# An antibody interface with archaeal ribonuclease P protein component 1

A binder to this site on ribonuclease P protein component 1, from Candidatus Micrarchaeota, faces a mixed surface. Acidic and basic side chains lie close to exposed isoleucine and valine, so covering a nonpolar patch also means accommodating the charges around it.

Target sequence: MLHELIGLYAKVIDCKDGSQIGIEGRVINETKNLLYLRHDSKTRKVVKKISKFRFSHDGDSFVVDGVEINFRPYERTEKALKFYKRRKLNK

Starting antibody Fv: VH: EVQLVESGAEVKKPGASVKVSCKASGYTFTDSFMHWVRQAPGQRLEWMGWIKPESGHPKYSQKFQDRVTITRDTSASTAYMELSSLRSEDTAIYYCARYYIKIISRGGGGPYTVYMYWGQGTLVTVSS VL: QSALTQPASVSGSPGQSITISCTGTSSDVFFLFDVSWFQQHPGKAPKLMLYDVSKRPSGVSSRFSGSKSGNTASLTISGLQAEDEADYYCSSDGSGNNYVFGGGTKLTVL

Folding the sequences together gives this model.
């Protein structure tokens, strides 16, 4: 999923800071370095670049190293287009 | 070939401690989490905790957190689970299990698959 | 705390489809993407059959499928075979990675 992360459900499945492993929630905000995850009326901030995330939406899921999304939302859209163009259709 | 070989069966008295080892081979020991799961005779599986072998950081089940210690020795590719203050209800088979997430797509995130590998189980019997 | 309720037993004849349910309590239901299913034959370690509700590990037959609705996850086994007779456990990764297993379901193939 190379789209906007806001609205996806996320879980920290690995992190250099072991205390952040298992933090989960709906992505409600995003900055260059952080995701804001809402769960049970609480909001947690998670550092992107040290974390690995599982994102899900509509019964589908994918895993991302947080370093690969360590951009502002609009920068990620540009990077996603560049990443998509690098993929070959004939494999 | 991925293998997890656990230490042999043990018989313990109430109040003692037991330390079960799980030696891993066939993969990079620090690339995945190691879980510990037990099963008493005729009972459900119970998750005890995991360890991230790279850092040594553990996570424990609330039920066991006061009595369990999970550690590892990266140079020996071995994880350990120690349960203290044993009771008769701790009689069970203790499993280690590798939980490995493989990201399929190149260049970041995408589809993934999970592989799970189990040790053979270690019977711990606690009797007076 | 979390509890996952499964039927104690189910049965079916060879070739039939059966479904095993796994229902969580409202306070700890995290079936959005963390439900796993395990098969266990007597005297053997569990085997992961499904993860993330419906995803199959490599080497698991497509006869095993999963779904969820609300607080209930389901494992469906189609084309039932004698070797499918086993105990089946659901599990969920509760808040903060506090994993929990269901009580297990004994599947009998008649």
């Amino acid at each position: 999923m190379l789209h906007e992360l806001i609205g996806l459900y996320a879980k920290v499945i690995d992190c250099k800071d072991g205390s952040q492993i298992g933090i989960e929630g709906r992505v409600i905000n995003e900055t260059k370095n952080l995701l804001y995850l809402r769960h049970d009326s609480k909001t947690r901030k998670v550092v992107k670049k040290i974390s690995k995330f599982r994102f899900s939406h509509d019964g589908d899921s994918f895993v991302v190293d947080g370093v690969e999304i360590n951009f502002r939302p609009y920068e990620r859209t540009e990077k996603a287009l560049k990443f998509y163009k690098r993929r070959k259709l004939n494999k | 070939e991925v293998q997890l070989v656990e230490s042999g069966a043990e018989v313990k008295k109430p109040g003692a401690s037991v330390k079960v080892s799980c030696k891993a081979s066939g993969y990079t020991f620090t690339d995945s989490f190691m879980h510990w799961v037990r099963q008493a005779p005729g009972q459900r599986l119970e998750w005890m905790g995991w360890i991230k072998p790279e850092s040594g950081h553990p996570k424990y089940s609330q039920k066991f957190q006061d009595r369990v210690t999970i550690t590892r020795d990266t140079s020996a590719s071995t994880a350990y689970m120690e349960l203290s203050s044993l009771r008769s209800e701790d009689t069970a088979i203790y499993y280690c299990a590798r939980y490995y997430i493989k990201i399929i797509s190149r260049g970041g995130g995408g589809p993934y698959t999970v592989y799970m590998y189990w040790g053979q189980g270690t019977l711990v019997t606690v009797s007076s | 705390q979390s509890a996952l309720t499964q039927p104690a037993s189910v049965s079916g004849s060879p070739g039939q489809s059966i479904t095993i349910s796994c229902t969580g309590t409202s306070s700890d239901v995290f079936f959005l993407f963390d439900v796993s299913w395990f098969q266990q034959h007597p005297g053997k370690a569990p085997k992961l059959m499904l993860y993330d509700v419906s995803k199959r590990p490599s080497g698991v037959s497509s006869r095993f499928s999963g779904s969820k609705s609300g607080n209930t996850a389901s494992l469906t086994i189609s084309g039932l075979q004698a070797e499918d007779e086993a105990d089946y456990y659901c599990s969920s990764d509760g808040s903060g990675n506090n994993y929990v297993f269901g009580g297990g379901t004994k599947l009998t193939v008649l």

All structures and binding outcomes here were predicted by computer, and none was measured. Numbering runs sequentially along each chain. Antibody residues are called heavy or light, and the others belong to the target. Each mutant was built on the running best, initially the starting Fv, and compared with it.

## CDR-H3 and the CDR1 loops

The first mutant had leucine in place of heavy Ile103 and glutamine in place of heavy Tyr112, and its predicted binding was about the same. The leucine kept target Val63 and reached Asp65. The glutamine also touched Val63, but gave up the tyrosine's packing on Ser61 and Phe62 and its hydrogen bond to Ser61. Those contacts appeared dispensable or compensated, and the starting design stayed.

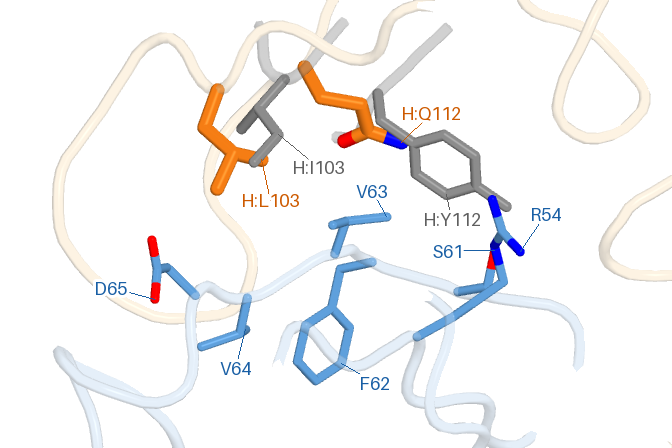
Leucine at heavy 103 and glutamine at heavy 112 near target Ser61, Phe62, Val63 and Asp65, with old side chains gray, new ones orange and target residues blue. Here and below, any dashes link polar atoms that lie close in one sampled model; the description keeps to bonds found in a majority of the models.

With valine in place of heavy Phe33 and glutamine in place of light Lys55, the Fv was predicted to bind far worse. The phenylalanine had rested against target Asp14 and Ile21, whereas the lysine only grazed Ser61. No reliable pose emerged, so blaming the lost ring is only an inference from the earlier structure.

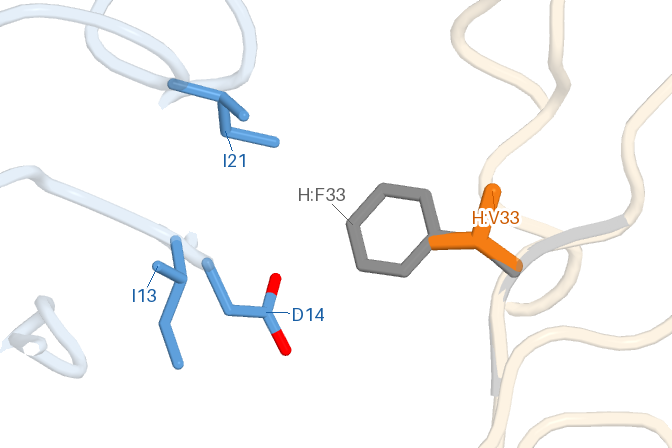
Valine at heavy 33, overlaid on the earlier pose beside target Ile13, Asp14 and Ile21.

Aspartate in place of heavy Phe33, together with histidine in place of light Phe33, was predicted to bind worse. The light ring had lain against target Tyr9 and Ser56. Again the model could not place the antibody with confidence, though an acid would be expected to sit poorly beside Asp14 and Ile21.

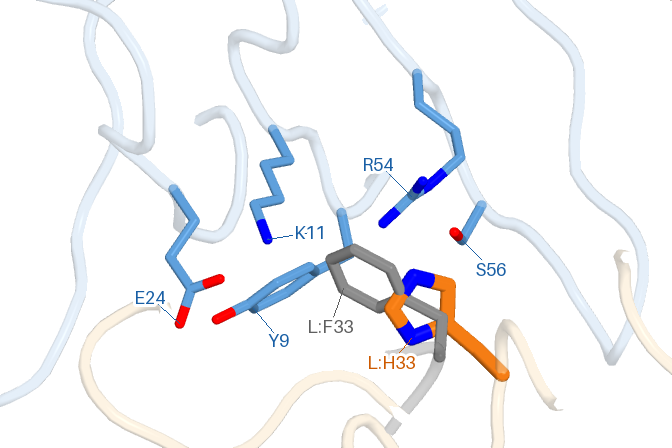
Histidine at light 33 near target Tyr9 and Ser56.

## CDR-H2 and the middle of CDR-H3

A mutant with tyrosine in place of heavy His57 and threonine in place of heavy Tyr115 was predicted to bind better, and became the running best. The histidine had touched target Gly18 and hydrogen-bonded to its backbone. Tyrosine lost that bond but covered Ser19 as well, plausibly because a broad ring lies well against small residues. Heavy 115 made no lasting contact in either form, although an indirect contribution remained possible.

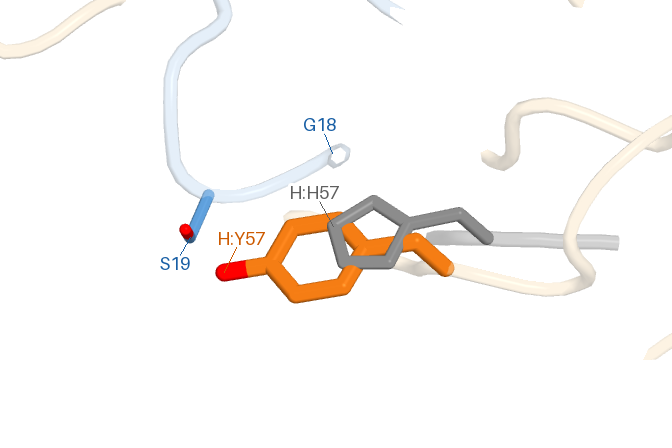
Tyrosine at heavy 57 beside target Gly18 and Ser19.

Leucine in place of heavy Gly108 and arginine in place of heavy Gly109 were also predicted to improve binding, and both were carried forward. The first glycine had made a backbone hydrogen bond to target Glu68, and the second had only brushed the surface. Now leucine packed against Arg76, while arginine lay on Phe62 and formed a salt bridge with Asp60. The added side chains may have outweighed the hydrogen bonds lost from heavy Gly110 and Tyr112, but their separate shares were unknown.

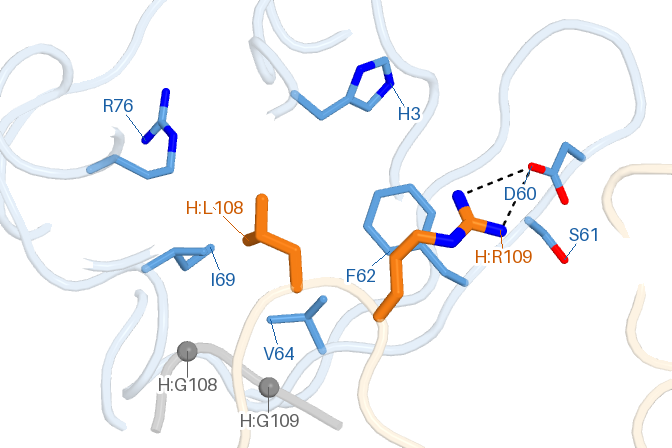
Leucine at heavy 108 and arginine at heavy 109 near target Asp60, Phe62 and Arg76, with the old binder overlaid on the new pose.

The mutant with histidine in place of heavy Tyr57 and glutamate in place of light Asp52 was predicted to bind far worse. Histidine regained its bond to the target Gly18 backbone and still touched Ser19, while either acid merely skimmed Ser61. The contacts did not explain so large a drop.

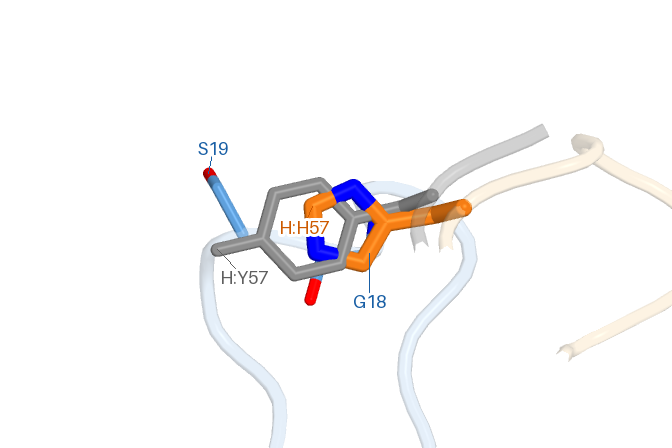
Histidine at heavy 57 beside target Gly18 and Ser19.

## CDR-L3 and the heavy-chain loops

Alanine in place of heavy Tyr112 and threonine in place of light Ser95 left predicted binding essentially unchanged, and were not kept. Alanine still reached target Val63, again suggesting that the ring was optional. Threonine lost the serine's hydrogen bond to Glu24. The pose shifted, breaking the heavy Arg109 bridge to Asp60 and bringing light Phe30 against Ala10 and Lys11.

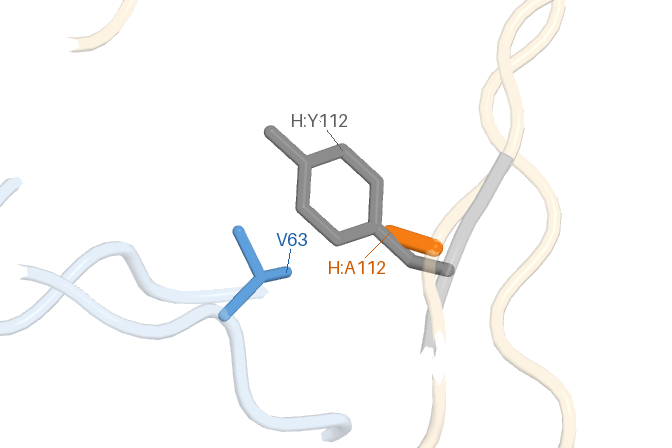
Alanine at heavy 112 beside target Val63.

Glycine in place of heavy Tyr57, paired with glutamate in place of light Asp93, was predicted to bind worse. Glycine left target Gly18 and Ser19 uncovered. The aspartate had formed salt bridges with Lys11 and Arg54 and a backbone hydrogen bond to Lys11, but the longer glutamate retained only the Lys11 bridge. Either loss could have mattered.

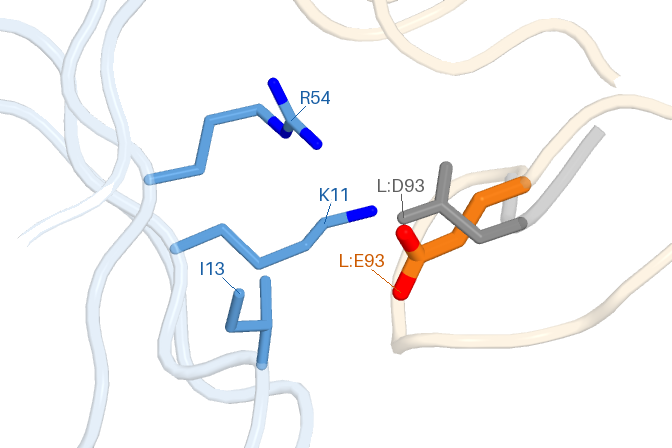
Glutamate at light 93 near target Lys11, Ile13 and Arg54.

With tyrosine in place of heavy Lys52 and histidine in place of heavy Tyr57, predicted binding was far worse, and no dependable pose was found. The lysine had paired with target Asp14 and packed against Ile21, combining a charged tip with a nonpolar stem. Tyrosine could not supply that charge, but the simultaneous loss of heavy Tyr57 obscured the cause.

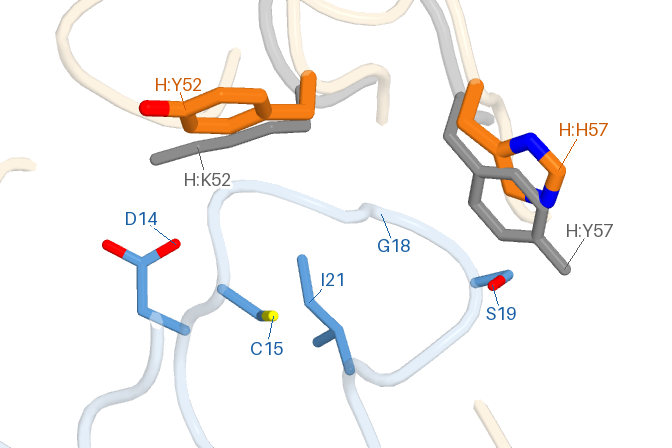
Tyrosine at heavy 52 and histidine at heavy 57, overlaid on the earlier pose near target Asp14, Gly18, Ser19 and Ile21.

The Fv with aspartate in place of heavy Ser55 and tyrosine in place of light Asn97 was predicted to bind better, and took over as the running best. The serine had scarcely reached target Lys16 and Gly18. Aspartate hydrogen-bonded to the Gly18 backbone, despite the like charge of nearby Asp17. The asparagine had lain against Lys11, Ile21 and Gly22, whereas tyrosine covered Ile13 and Ile21, a natural match for a ring. Neither mutation was tested alone.

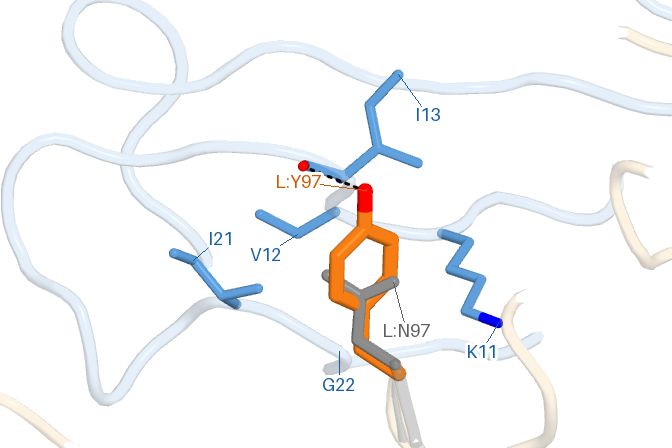
Tyrosine at light 97 near target Lys11, Ile13, Ile21 and Gly22.

## Around target Lys16, Ile21 and Val63

Lysine in place of heavy Glu54 and valine in place of heavy Ile103 gave a mutant predicted to bind worse. The glutamate had packed against target Lys16, but lysine made no stable contact, perhaps through charge repulsion. Valine kept Val63 while losing the isoleucine's contacts with target Lys52 and Asp65. The pose moved, and heavy Asp55 lost its bond to Gly18.

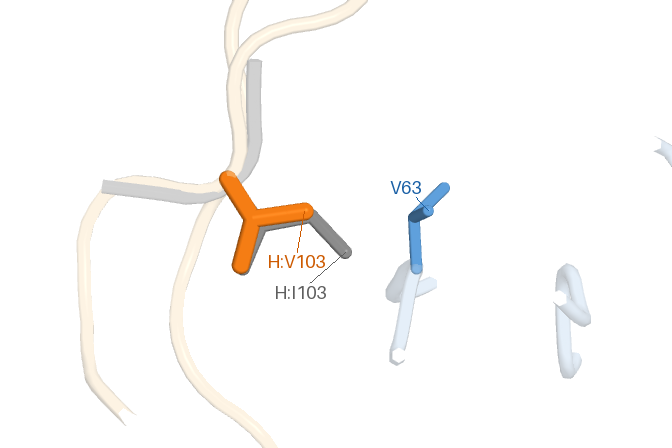
Valine at heavy 103 beside target Val63, with the old binder overlaid on the new pose.

Lysine in place of heavy Glu54, this time with glycine in place of light Tyr97, was likewise predicted to bind worse. Glycine gave up target Ile13 and Ile21 and only grazed Gly22. Once more the Lys16 contact vanished, the pose shifted and the heavy Asp55 bond broke, pointing toward the shared charge reversal.

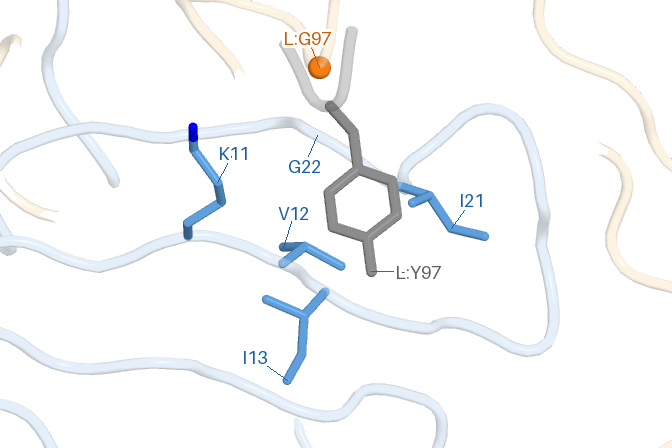
Glycine at light 97 near target Ile13, Ile21 and Gly22.

Predicted binding hardly changed with leucine in place of heavy Phe33 and valine in place of heavy Ile103, so the running best stood. Leucine lightly touched target Ile13 and the ring's former partners, Asp14 and Ile21, while valine packed only on Asp65. A sizable nonpolar side chain thus seemed sufficient at heavy 33, and heavy 103 appeared to tolerate trimming.

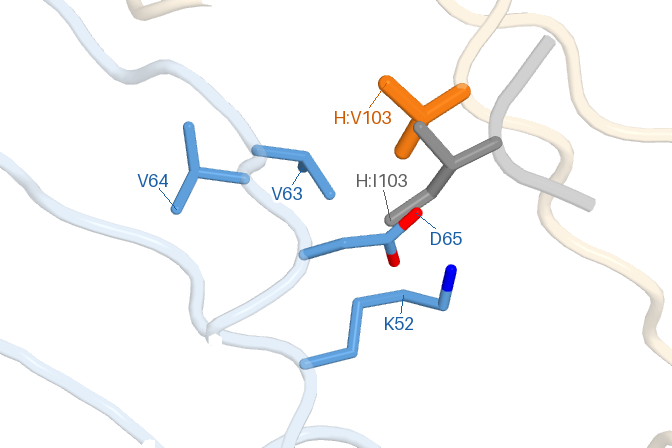
Valine at heavy 103 near target Lys52, Val63 and Asp65.

A mutant with isoleucine in place of light Phe31 and glycine in place of light Tyr97 was predicted to bind about as well, and was not adopted. A faint contact with target Arg26 disappeared, as did the tyrosine's packing on Ile13 and Ile21. Arg54 exchanged its bridge to light Asp93 for one to light Asp52. The ring at light 97 therefore seemed optional, which strengthened the case against lysine at heavy 54.

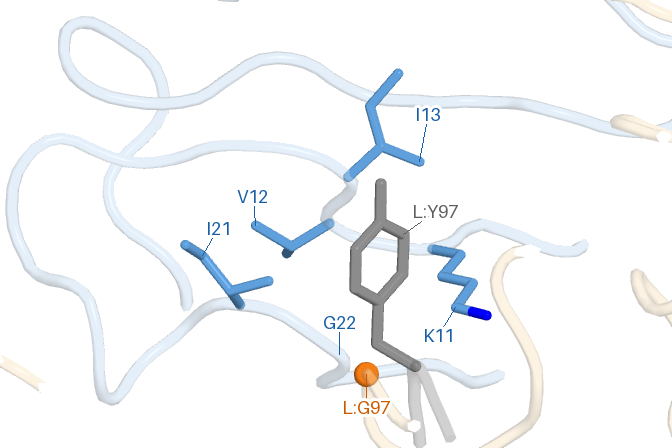
Glycine at light 97 beside target Lys11, Ile13, Ile21 and Gly22.

Lysine in place of heavy Glu54 combined with phenylalanine in place of heavy Arg109 was predicted to bind far worse. The Lys16 contact was lost again. In the running best, the arginine lay against target Phe62 and Phe83. Phenylalanine kept Phe62 and reached Leu2 and Leu5, but this nonpolar packing did not rescue the mutant, and removing the arginine may have added to the cost.

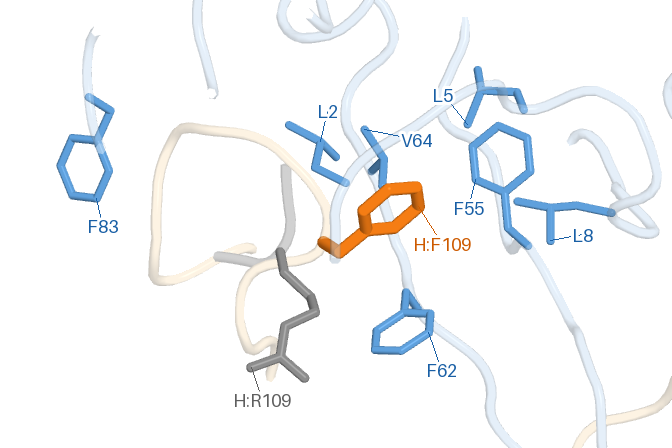
Phenylalanine at heavy 109 among target Leu2, Leu5, Phe62 and Phe83.

## The CDR1 loops and their neighbours

Alanine in place of heavy Pro111 and asparagine in place of light Phe33 made little difference to predicted binding, and neither was retained. Neither original residue held a persistent target contact in the running best. Alanine added none, and asparagine's new hydrogen bond to Ser56 brought no evident gain.

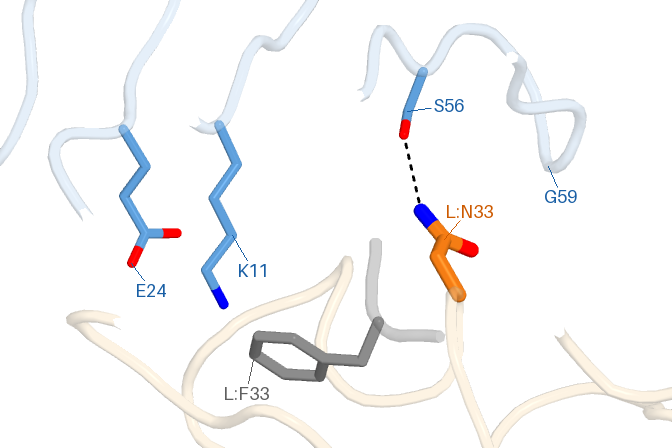
Asparagine at light 33 near target Ser56 and Gly59.

The mutant carrying aspartate in place of heavy Phe33 and lysine in place of heavy Gly107 was predicted to bind far worse. Packing on target Asp14 and Ile21 gave way to a carboxylate close to that of Asp14, a likely repulsion. The lysine found no partner, and the glycine's backbone hydrogen bond to Glu68 was lost.

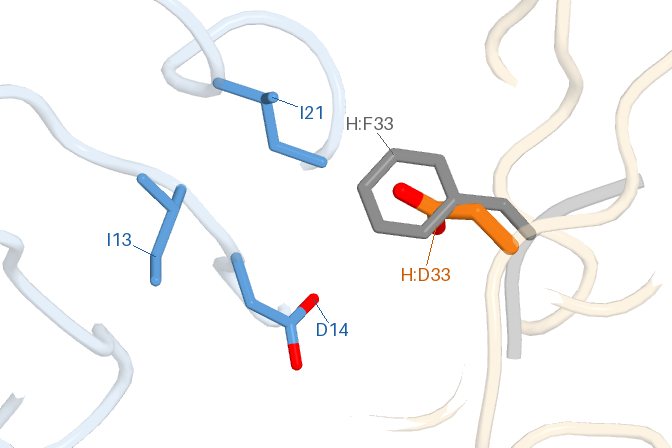
Aspartate at heavy 33 beside target Ile13, Asp14 and Ile21.

Methionine in place of heavy Asp55 and tryptophan in place of heavy Tyr57 were predicted to make binding far worse. Methionine removed the like-charge pairing with target Asp17, but forfeited the Gly18 hydrogen bond and only brushed Lys16. Tryptophan covered Gly18 and Ser19 as tyrosine had. The lost bond or the bulkier ring may have been responsible.

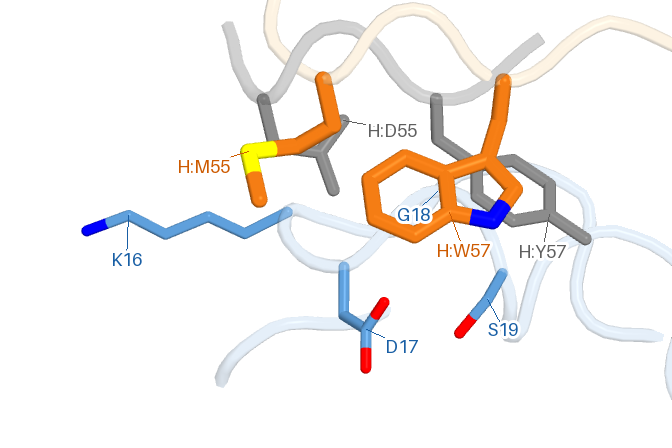
Methionine at heavy 55 and tryptophan at heavy 57 near target Lys16, Asp17, Gly18 and Ser19.

## The interface as a whole

The best design overall carried heavy Asp55, Tyr57, Leu108, Arg109 and Thr115, with light Tyr97. It was predicted to bind far better than the starting Fv, with moderate confidence in the modelled interface.

Final sequence: VH: EVQLVESGAEVKKPGASVKVSCKASGYTFTDSFMHWVRQAPGQRLEWMGWIKPEDGYPKYSQKFQDRVTITRDTSASTAYMELSSLRSEDTAIYYCARYYIKIISRGLRGPYTVTMYWGQGTLVTVSS VL: QSALTQPASVSGSPGQSITISCTGTSSDVFFLFDVSWFQQHPGKAPKLMLYDVSKRPSGVSSRFSGSKSGNTASLTISGLQAEDEADYYCSSDGSGYNYVFGGGTKLTVL

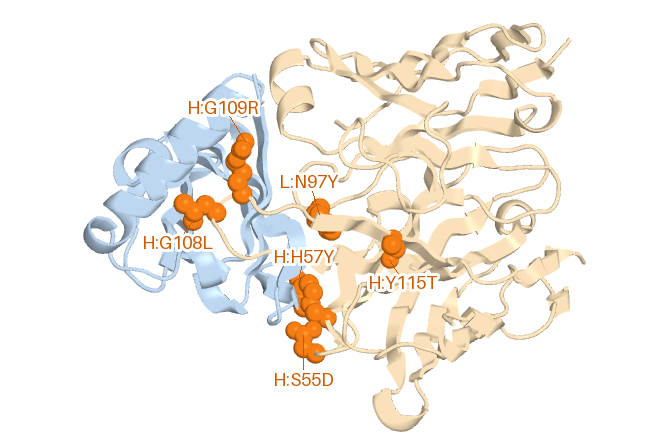
The final complex, with the target pale blue, the binder pale orange and side chains that differ from the start as orange spheres.

The predictions favored close coverage of the target from Asp14 to Ile21. That meant phenylalanine or leucine at heavy 33, lysine at heavy 52 to pair with Asp14, and glutamate at heavy 54 beside Lys16. They also favored aspartate at heavy 55 to bond to the Gly18 backbone, and tyrosine at heavy 57 over Gly18 and Ser19.

In CDR-H3, the favored design kept heavy Gly107 bonded to target Glu68, with leucine and arginine following it. Their partners varied with the pose, ending as Met1 for the leucine and Phe62 and Phe83 for the arginine. Light Asp34 and Asp93 supplied acids for the basic patch of Lys11 and Arg54. Heavy 103 and 112 and light 33 and 97 appeared more permissive.

Because mutations came in pairs, the warnings remained inferences. The predictions argued most consistently against aspartate at heavy 33, lysine at heavy 54 and replacing the tyrosine at heavy 57, and also cast doubt on a side chain as small as valine at heavy 33.